Tuning a nanobody against TusB

The starting design is a 119-residue nanobody that rests on a largely helical face of the sulfurtransferase complex subunit TusB from Hahella, using all three CDR loops and part of its framework. All structures and outcomes here come from computation, so better and worse refer to a predicted score, never to a measured affinity.

Target sequence: MVLHIFNKGIRHRELLKTCAELIGPDDSLLLIEDGVIWAKEHRENALIQGLLDAGVKVYALKEDLMARGIAAADAIAIADYAQFVELTERHPRSVSWF

Starting nanobody: QVKLQESGGGLVQPGESLTLSCAVSVRDMRVHIMGWYRQAPGKQREMVASITDLGVTDYLDSVKGRFTVSRDNTKNTVKLQMNSLKPEDTAIYYCNAALISSSEIQFYWGQGTQVTVSS

The two are predicted to dock like this:
């Protein structure tokens, strides 16, 4: 059970693709900073939709969404800072995609 | 390497104010979110306030309107102004920060500062 943390925006689609290929079914994805752009409902968001269809839990950090004026799609779980801390404590291992 | 240094705790009467301060000393990392947690004896740790590097704040419902969090990004200092203190605010208050390097994110905790509001 690995927490994958991703902070890159739309100019780093290839990095997100690599992340999506390595995510296991019991892993979670957490979008932070500019990475929260991927939480938007968008026609070209096949990478995130593919993870959701596979049952991967996808989170976006509330504070980063608010700072950027981004509304997350309904399927994305919104995590505040306290929940961010709890996520990192509950996962035995984290991998950062920075 | 990373140091979080808290100050400003103490003993006060109900209705009084305190200001907590925390300075974060870092090398080769940047400070993403800073915040304040508290823990009273026999209770679980709870987040009181947080503030992002872009100035977006969030608060525990029971302290909204009484507490104000602020930060100085040039000094990596976070402050918690606590007004209209109540006995239920009695706790150890911990500074917390999320720090980002090129390869990881890590959370760091201060040692805590006691705030006691006499009943």
């Amino acid at each position: 059970m690995v927490l994958h943390i991703f902070n890159k925006g739309i100019r780093h689609r290839e990095l997100l693709k690599t992340c999506a290929e390595l995510i296991g079914p019991d892993d979670s994805l957490l979008l932070i900073e500019d990475g929260v752009i991927w939480a938007k409902e968008h026609r070209e968001n096949a990478l995130i939709q593919g993870l959701l269809d596979a049952g991967v839990k996808v989170y976006a950090l509330k504070e980063d969404l608010m700072a950027r004026g981004i509304a997350a799609a309904d399927a994305i779980a919104i995590a505040d800072y306290a929940q961010f801390v709890e996520l990192t404590e509950r996962h035995p291992r984290s991998v950062s995609w920075f | 390497q990373v140091k979080l240094q808290e100050s400003g705790g103490g003993l006060v009467q109900p209705g009084e104010s305190l200001t907590l301060s925390c300075a974060v000393s870092v090398r080769d990392m940047r400070v993403h979110i800073m915040g304040w947690y508290r823990q009273a004896p026999g209770k679980q740790r709870e987040m009181v306030a947080s503030i992002t590097d872009l100035g977006v704040t969030d608060y525990l419902d029971s302290v909204k309107g009484r507490f104000t969090v602020s930060r100085d990004n040039t000094k990596n200092t976070v402050k918690l102004q606590m007004n209209s203190l109540k006995p239920e605010d009695t706790a150890i208050y911990y500074c917390n920060a999320a720090l980002i390097s090129s390869s990881e994110i890590q959370f760091y905790w201060g040692q805590g500062t006691q705030v006691t509001v006499s009943s």

Residues are numbered sequentially along each chain, without an antibody numbering scheme. CDR1 meets the target's acidic E33 and D64, while CDR2 lies along target E63, M66 and A67. CDR3 covers a hydrophobic patch that includes target F84, V85 and F98, and all three loops touch target Y81. Each variant swaps binder residues in the incumbent, the best design so far, and is compared with it.

The first variant is E104→L in CDR3, where the glutamate only grazes target S96 and F98. The swap is predicted to be tolerated, with no gain, and is not kept. Leucine makes the same marginal contact, so there is probably little surface here for it to bury.

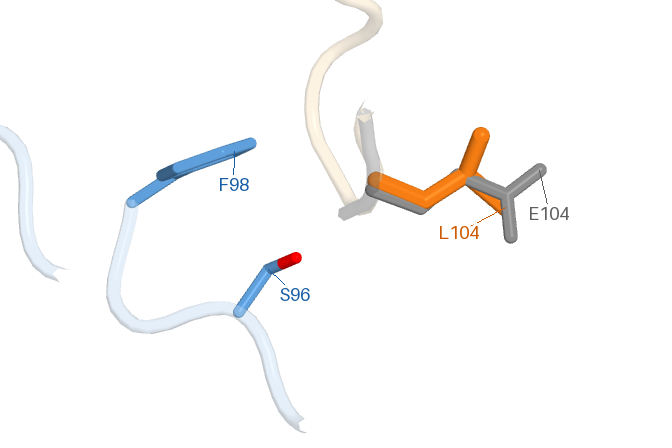
E104→L beside target S96 and F98, with the old side chain gray, the new one orange and target residues blue. In every panel, a dashed line is a polar contact in that particular model; a bond that most other predictions lack is treated as absent in the text.

A97→M lengthens a CDR3 residue that sits just within reach of target Y81. The score hardly moves, and alanine stays. Methionine engages Y81 no more closely, while binder M47 loses touch with target A82.

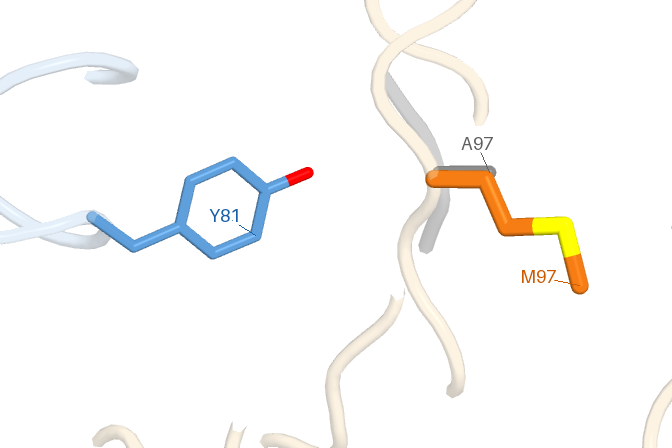
A97→M near target Y81.

N96→Y replaces a CDR3 asparagine that both hydrogen-bonds to target Y81 and lies against it. Predicted binding is weaker. Tyrosine keeps the packing but loses the hydrogen bond, and neighboring contacts rearrange: binder I33 leaves Y81, while binder Y37 and A97 form new hydrogen bonds. These apparently cannot replace the small amide's fit.

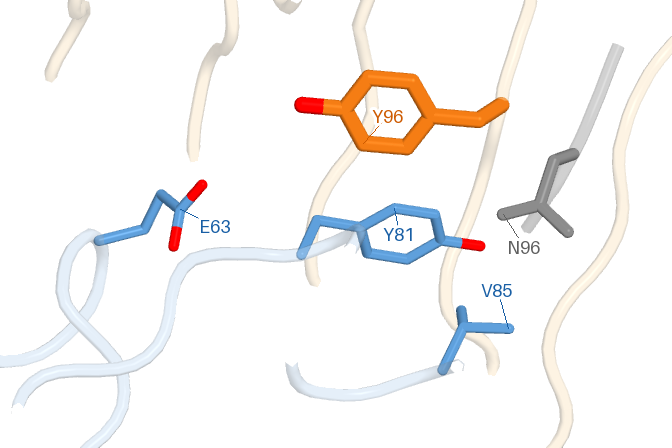
N96→Y with target E63, Y81 and V85.

Next comes S103→T, at a CDR3 serine on the fringe of target S96 and F98. The variant scores level with the incumbent and is set aside. Threonine remains just as peripheral, its extra methyl group finding no evident use.

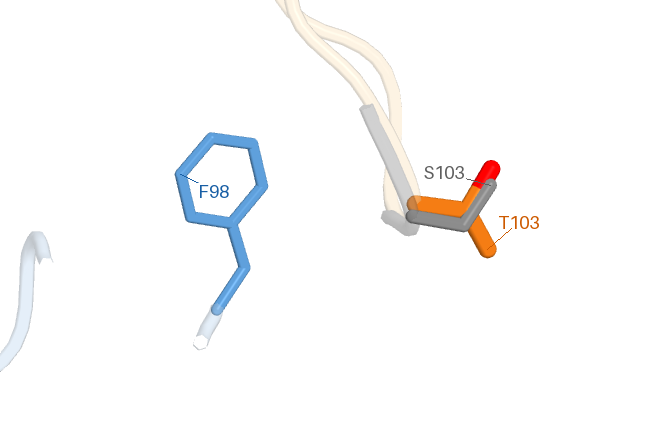
S103→T near target F98.

F107→I changes a CDR3 phenylalanine that rests against target Y81, F84, V85 and T88. This variant is superior by the score and becomes the incumbent. Isoleucine holds on to F84 and V85, giving up the other contacts in this model. A compact, branched side chain may fit against this helix more comfortably than a ring, even though it touches less.

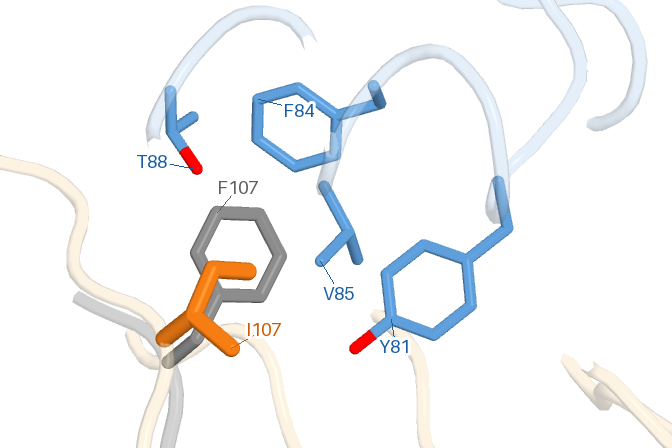
F107→I among target Y81, F84, V85 and T88.

I105→L moves the branch point of a CDR3 side chain nestled against target I5, F84 and F98. It is predicted to be tolerated, without displacing the incumbent. Leucine retains both phenylalanines but loses I5, and binder A98 trades its backbone hydrogen bond to target Y81 for contact with F84. The patch seems to accept either aliphatic shape.

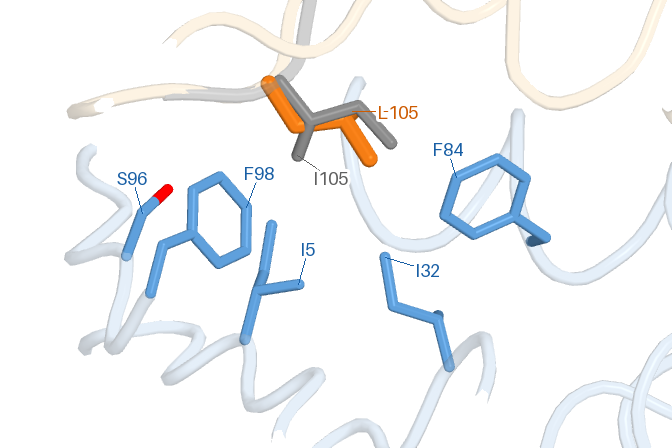
I105→L with target I5, I32, F84, S96 and F98.

In CDR1, H32→Y alters a histidine that lies against target E33 and hydrogen-bonds to target D64. The swap is predicted to be severely damaging. No reliable bound arrangement emerges, so new contacts cannot be read. Tyrosine is longer and lacks histidine's ring nitrogens, and plausibly cannot reproduce its fit between the two acids.

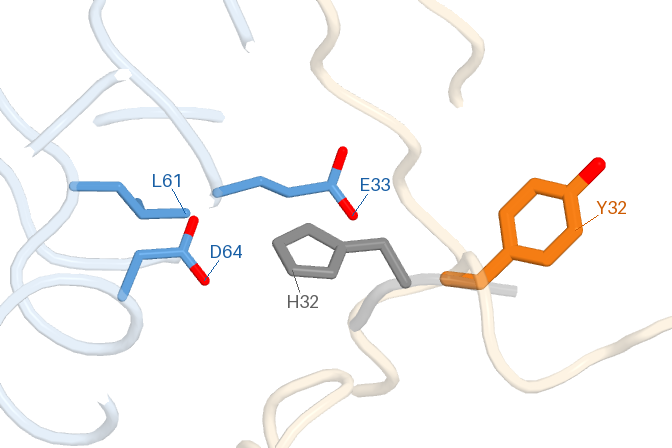
H32→Y laid onto the earlier design's pose, with target E33, L61 and D64.

L99→A trims a CDR3 leucine that has no consistent contact with the target. Predicted binding is stronger, and A99 joins I107 in the incumbent. Alanine makes no lasting contact either, so the contacts do not explain the gain. An effect on how the loop settles is one possibility.

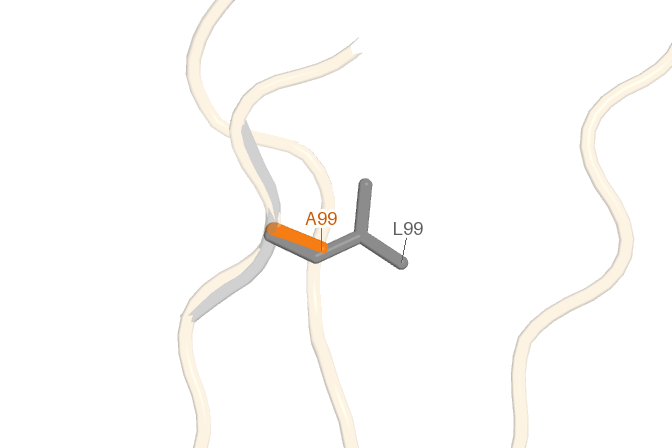
L99→A, with no target residue close enough to draw.

H32→Y is now tried on this updated incumbent, whose histidine still meets target E33 and D64. The result is far inferior by the score. This time there is a pose, but the tyrosine has no stable partner in it. Binder R30 also loses its salt bridge to E33, and binder T52 leaves target E63, suggesting that the disturbance spreads to CDR2.

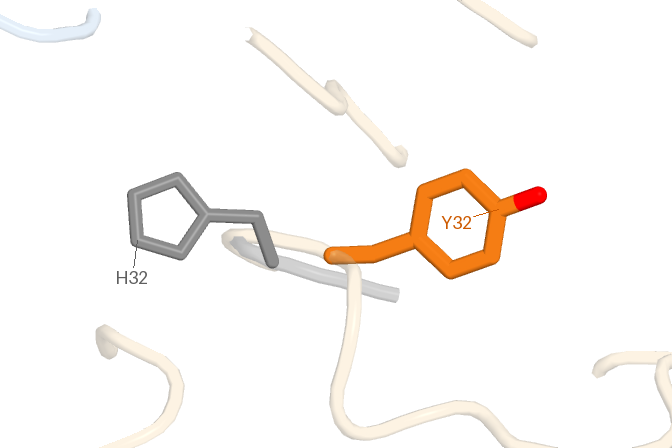
H32→Y, with the old binder laid onto the new pose and no target residue close enough to draw.

I105→L also returns, again replacing the isoleucine against target I5, F84 and F98. Predicted binding is essentially unchanged, and isoleucine stays. As before, leucine drops I5 while binder A98 picks up F84. Covering the two aromatic rings may be what matters most at this position.

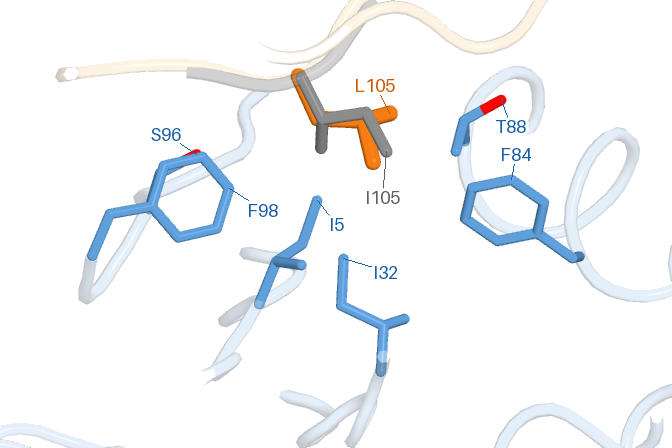
I105→L with target I5, I32, F84, T88, S96 and F98.

E104→Q removes the charge from the glutamate skimming target S96 and F98. The score registers no real difference, so the incumbent stands. Glutamine is equally loosely engaged. With acidic, neutral polar and hydrophobic residues scoring alike, this position appears to contribute little.

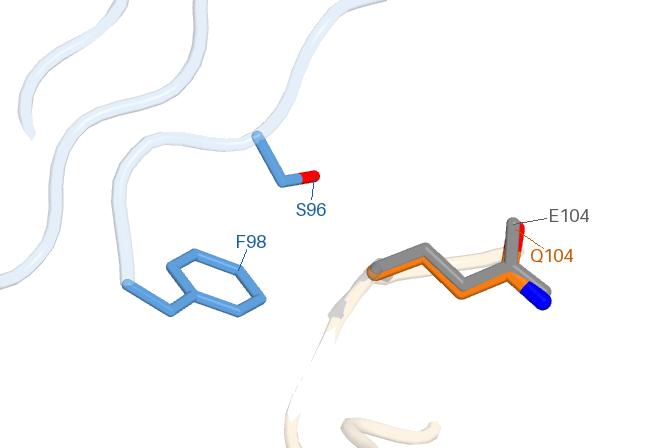
E104→Q beside target S96 and F98.

S103→A takes the hydroxyl off the neighboring serine, also at the edge of target S96 and F98. This is predicted to be tolerated, and is not carried forward. Alanine keeps the faint contact, although binder A98 loses its backbone hydrogen bond to target Y81. The serine hydroxyl seems dispensable.

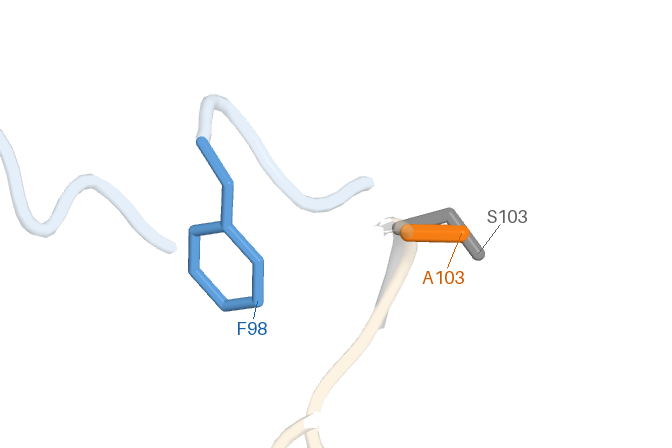
S103→A near target F98.

R30→D reverses the charge of a CDR1 arginine that forms a salt bridge with target E33. The variant scores about the same, and arginine is retained. Aspartate has no regular target contact, but binder I100 gains contact with E33 and binder I105 with target I32. Binder D53 also no longer sits close to the like-charged E33. These shifts may offset the lost bridge, or the bridge may be worth little, as is common for exposed ion pairs.

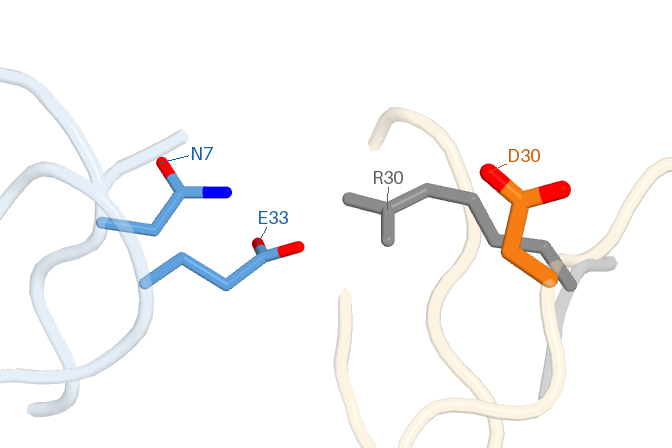
R30→D with target N7 and E33.

The next variant combines S50→N in CDR2 with N96→Y. Both original residues lie against target Y81, and the asparagine hydrogen-bonds to it. Predicted binding is much weaker. The model cannot place this binder with confidence. Enlarging two neighbors of one ring may crowd it, but S50→N is never tried alone, so its share of the loss is unknown.

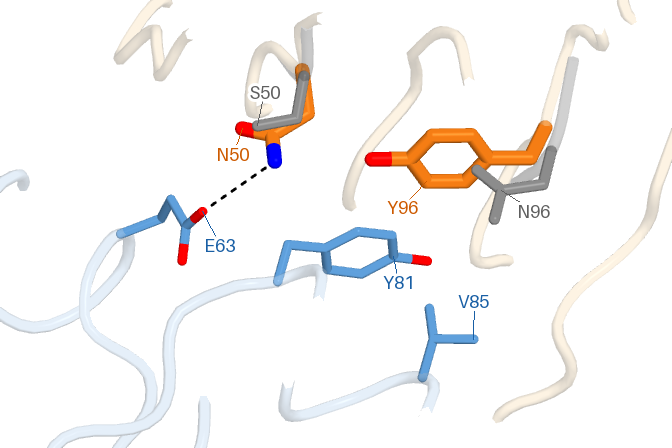
S50→N and N96→Y with target E63, Y81 and V85.

Another pair, L54→Y and D58→S, falls within CDR2. In the incumbent the leucine only brushes target A67, while the aspartate forms a salt bridge with target K62 and lies near the acidic target residues E63 and D80. Together the swaps are predicted to be advantageous, and both enter the incumbent. Tyrosine settles against A67, serine makes no sustained contact, and binder V56 loses its contacts with E63 and A67. Fuller cover of the helix could help, as could relief of repulsion at the price of a salt bridge, but neither swap can be credited alone.

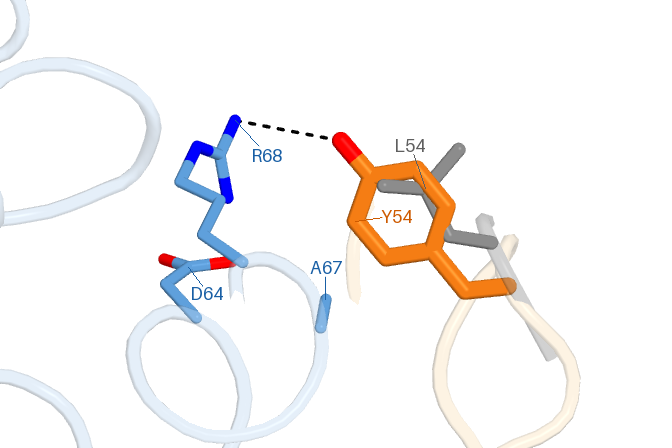
L54→Y with target D64, A67 and R68.

With CDR2 revised, H32→Y is tested again at the histidine that touches target E33 and bonds to target D64. The variant is greatly inferior by the score. It yields no trustworthy pose. The same loss on different backgrounds suggests a local need that improvements elsewhere do not cover.

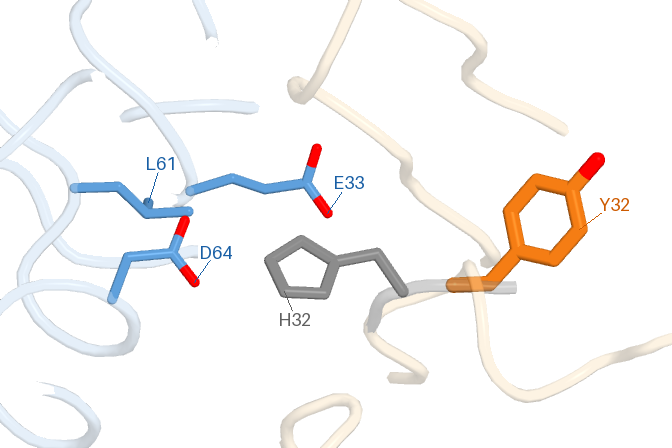
H32→Y laid onto the earlier design's pose, with target E33, L61 and D64.

S101→G removes a CDR3 side chain that makes only glancing contact with target F98. The swap is predicted to be damaging. Glycine remains marginally near F98, and binder D53 comes close to target E33 again. That repulsion, or the greater backbone freedom of glycine, could account for the loss, though the direct contacts do not.

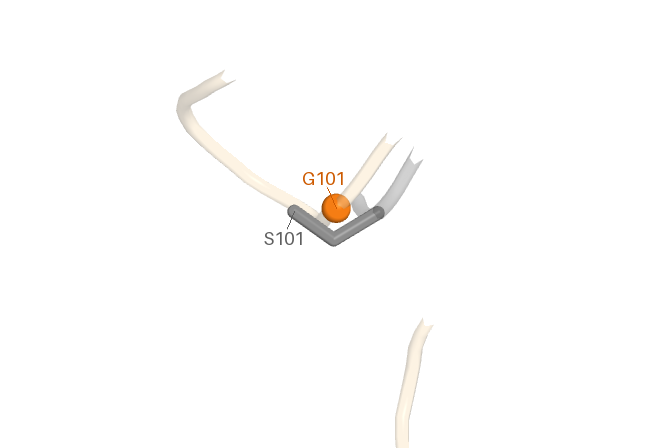
S101→G, with no target residue close enough to draw.

N96→L puts a nonpolar side chain of similar size in place of the asparagine that rests on target Y81 and hydrogen-bonds to it. Predicted binding is far weaker. Leucine scarcely reaches target Y81 and V85, and binder I107, which touches Y81 in the incumbent, loses that contact. A new backbone hydrogen bond from binder I33 to Y81 does not compensate. Both tyrosine and leucine forfeit the bond at position 96, pointing to a need for the amide's polar geometry beyond mere size.

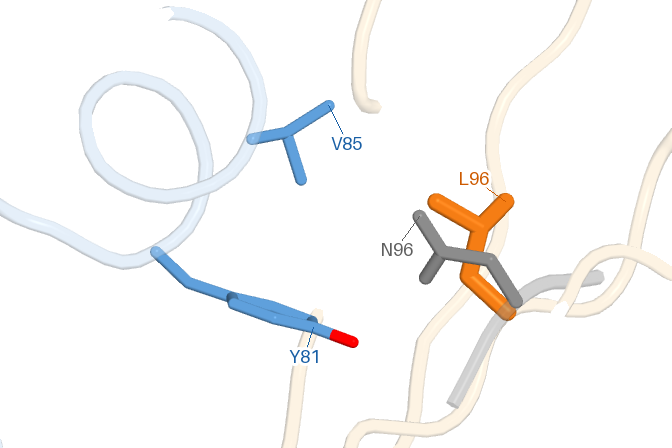
N96→L with target Y81 and V85.

The best design overall carries L54→Y, D58→S, L99→A and F107→I. It is far superior to the start by the score, and its interface is predicted with confidence.

Final nanobody: QVKLQESGGGLVQPGESLTLSCAVSVRDMRVHIMGWYRQAPGKQREMVASITDYGVTSYLDSVKGRFTVSRDNTKNTVKLQMNSLKPEDTAIYYCNAAAISSSEIQIYWGQGTQVTVSS

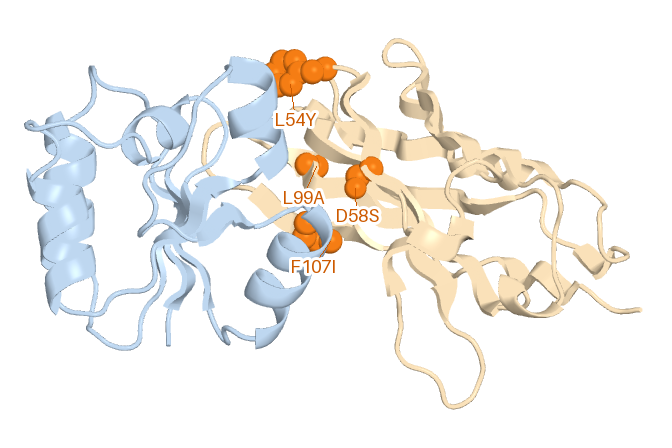
The final complex, with the target pale blue, the binder pale orange and side chains that differ from the start as orange spheres.

The predictions favor a binder that surrounds target Y81, here with I33, S50, N96, A98 and I107, and keeps a small polar amide at 96 to hydrogen-bond to it. They also favor histidine at binder position 32, against target E33 and D64. The hydrophobic patch suits aliphatic side chains: isoleucine or leucine at 105 against target F84 and F98, and isoleucine over phenylalanine at 107 against target F84 and V85. In CDR2, the preferred combination is tyrosine at 54 over target A67 with neutral serine at 58, near the target's acids.

Away from the main contacts, the predictions prefer alanine to leucine at binder position 99 and are indifferent to the swaps tried at 97, 103 and 104. Even the salt bridge from binder R30 appears optional. What they advise against is tyrosine at 32, tyrosine or leucine at 96, and glycine at 101.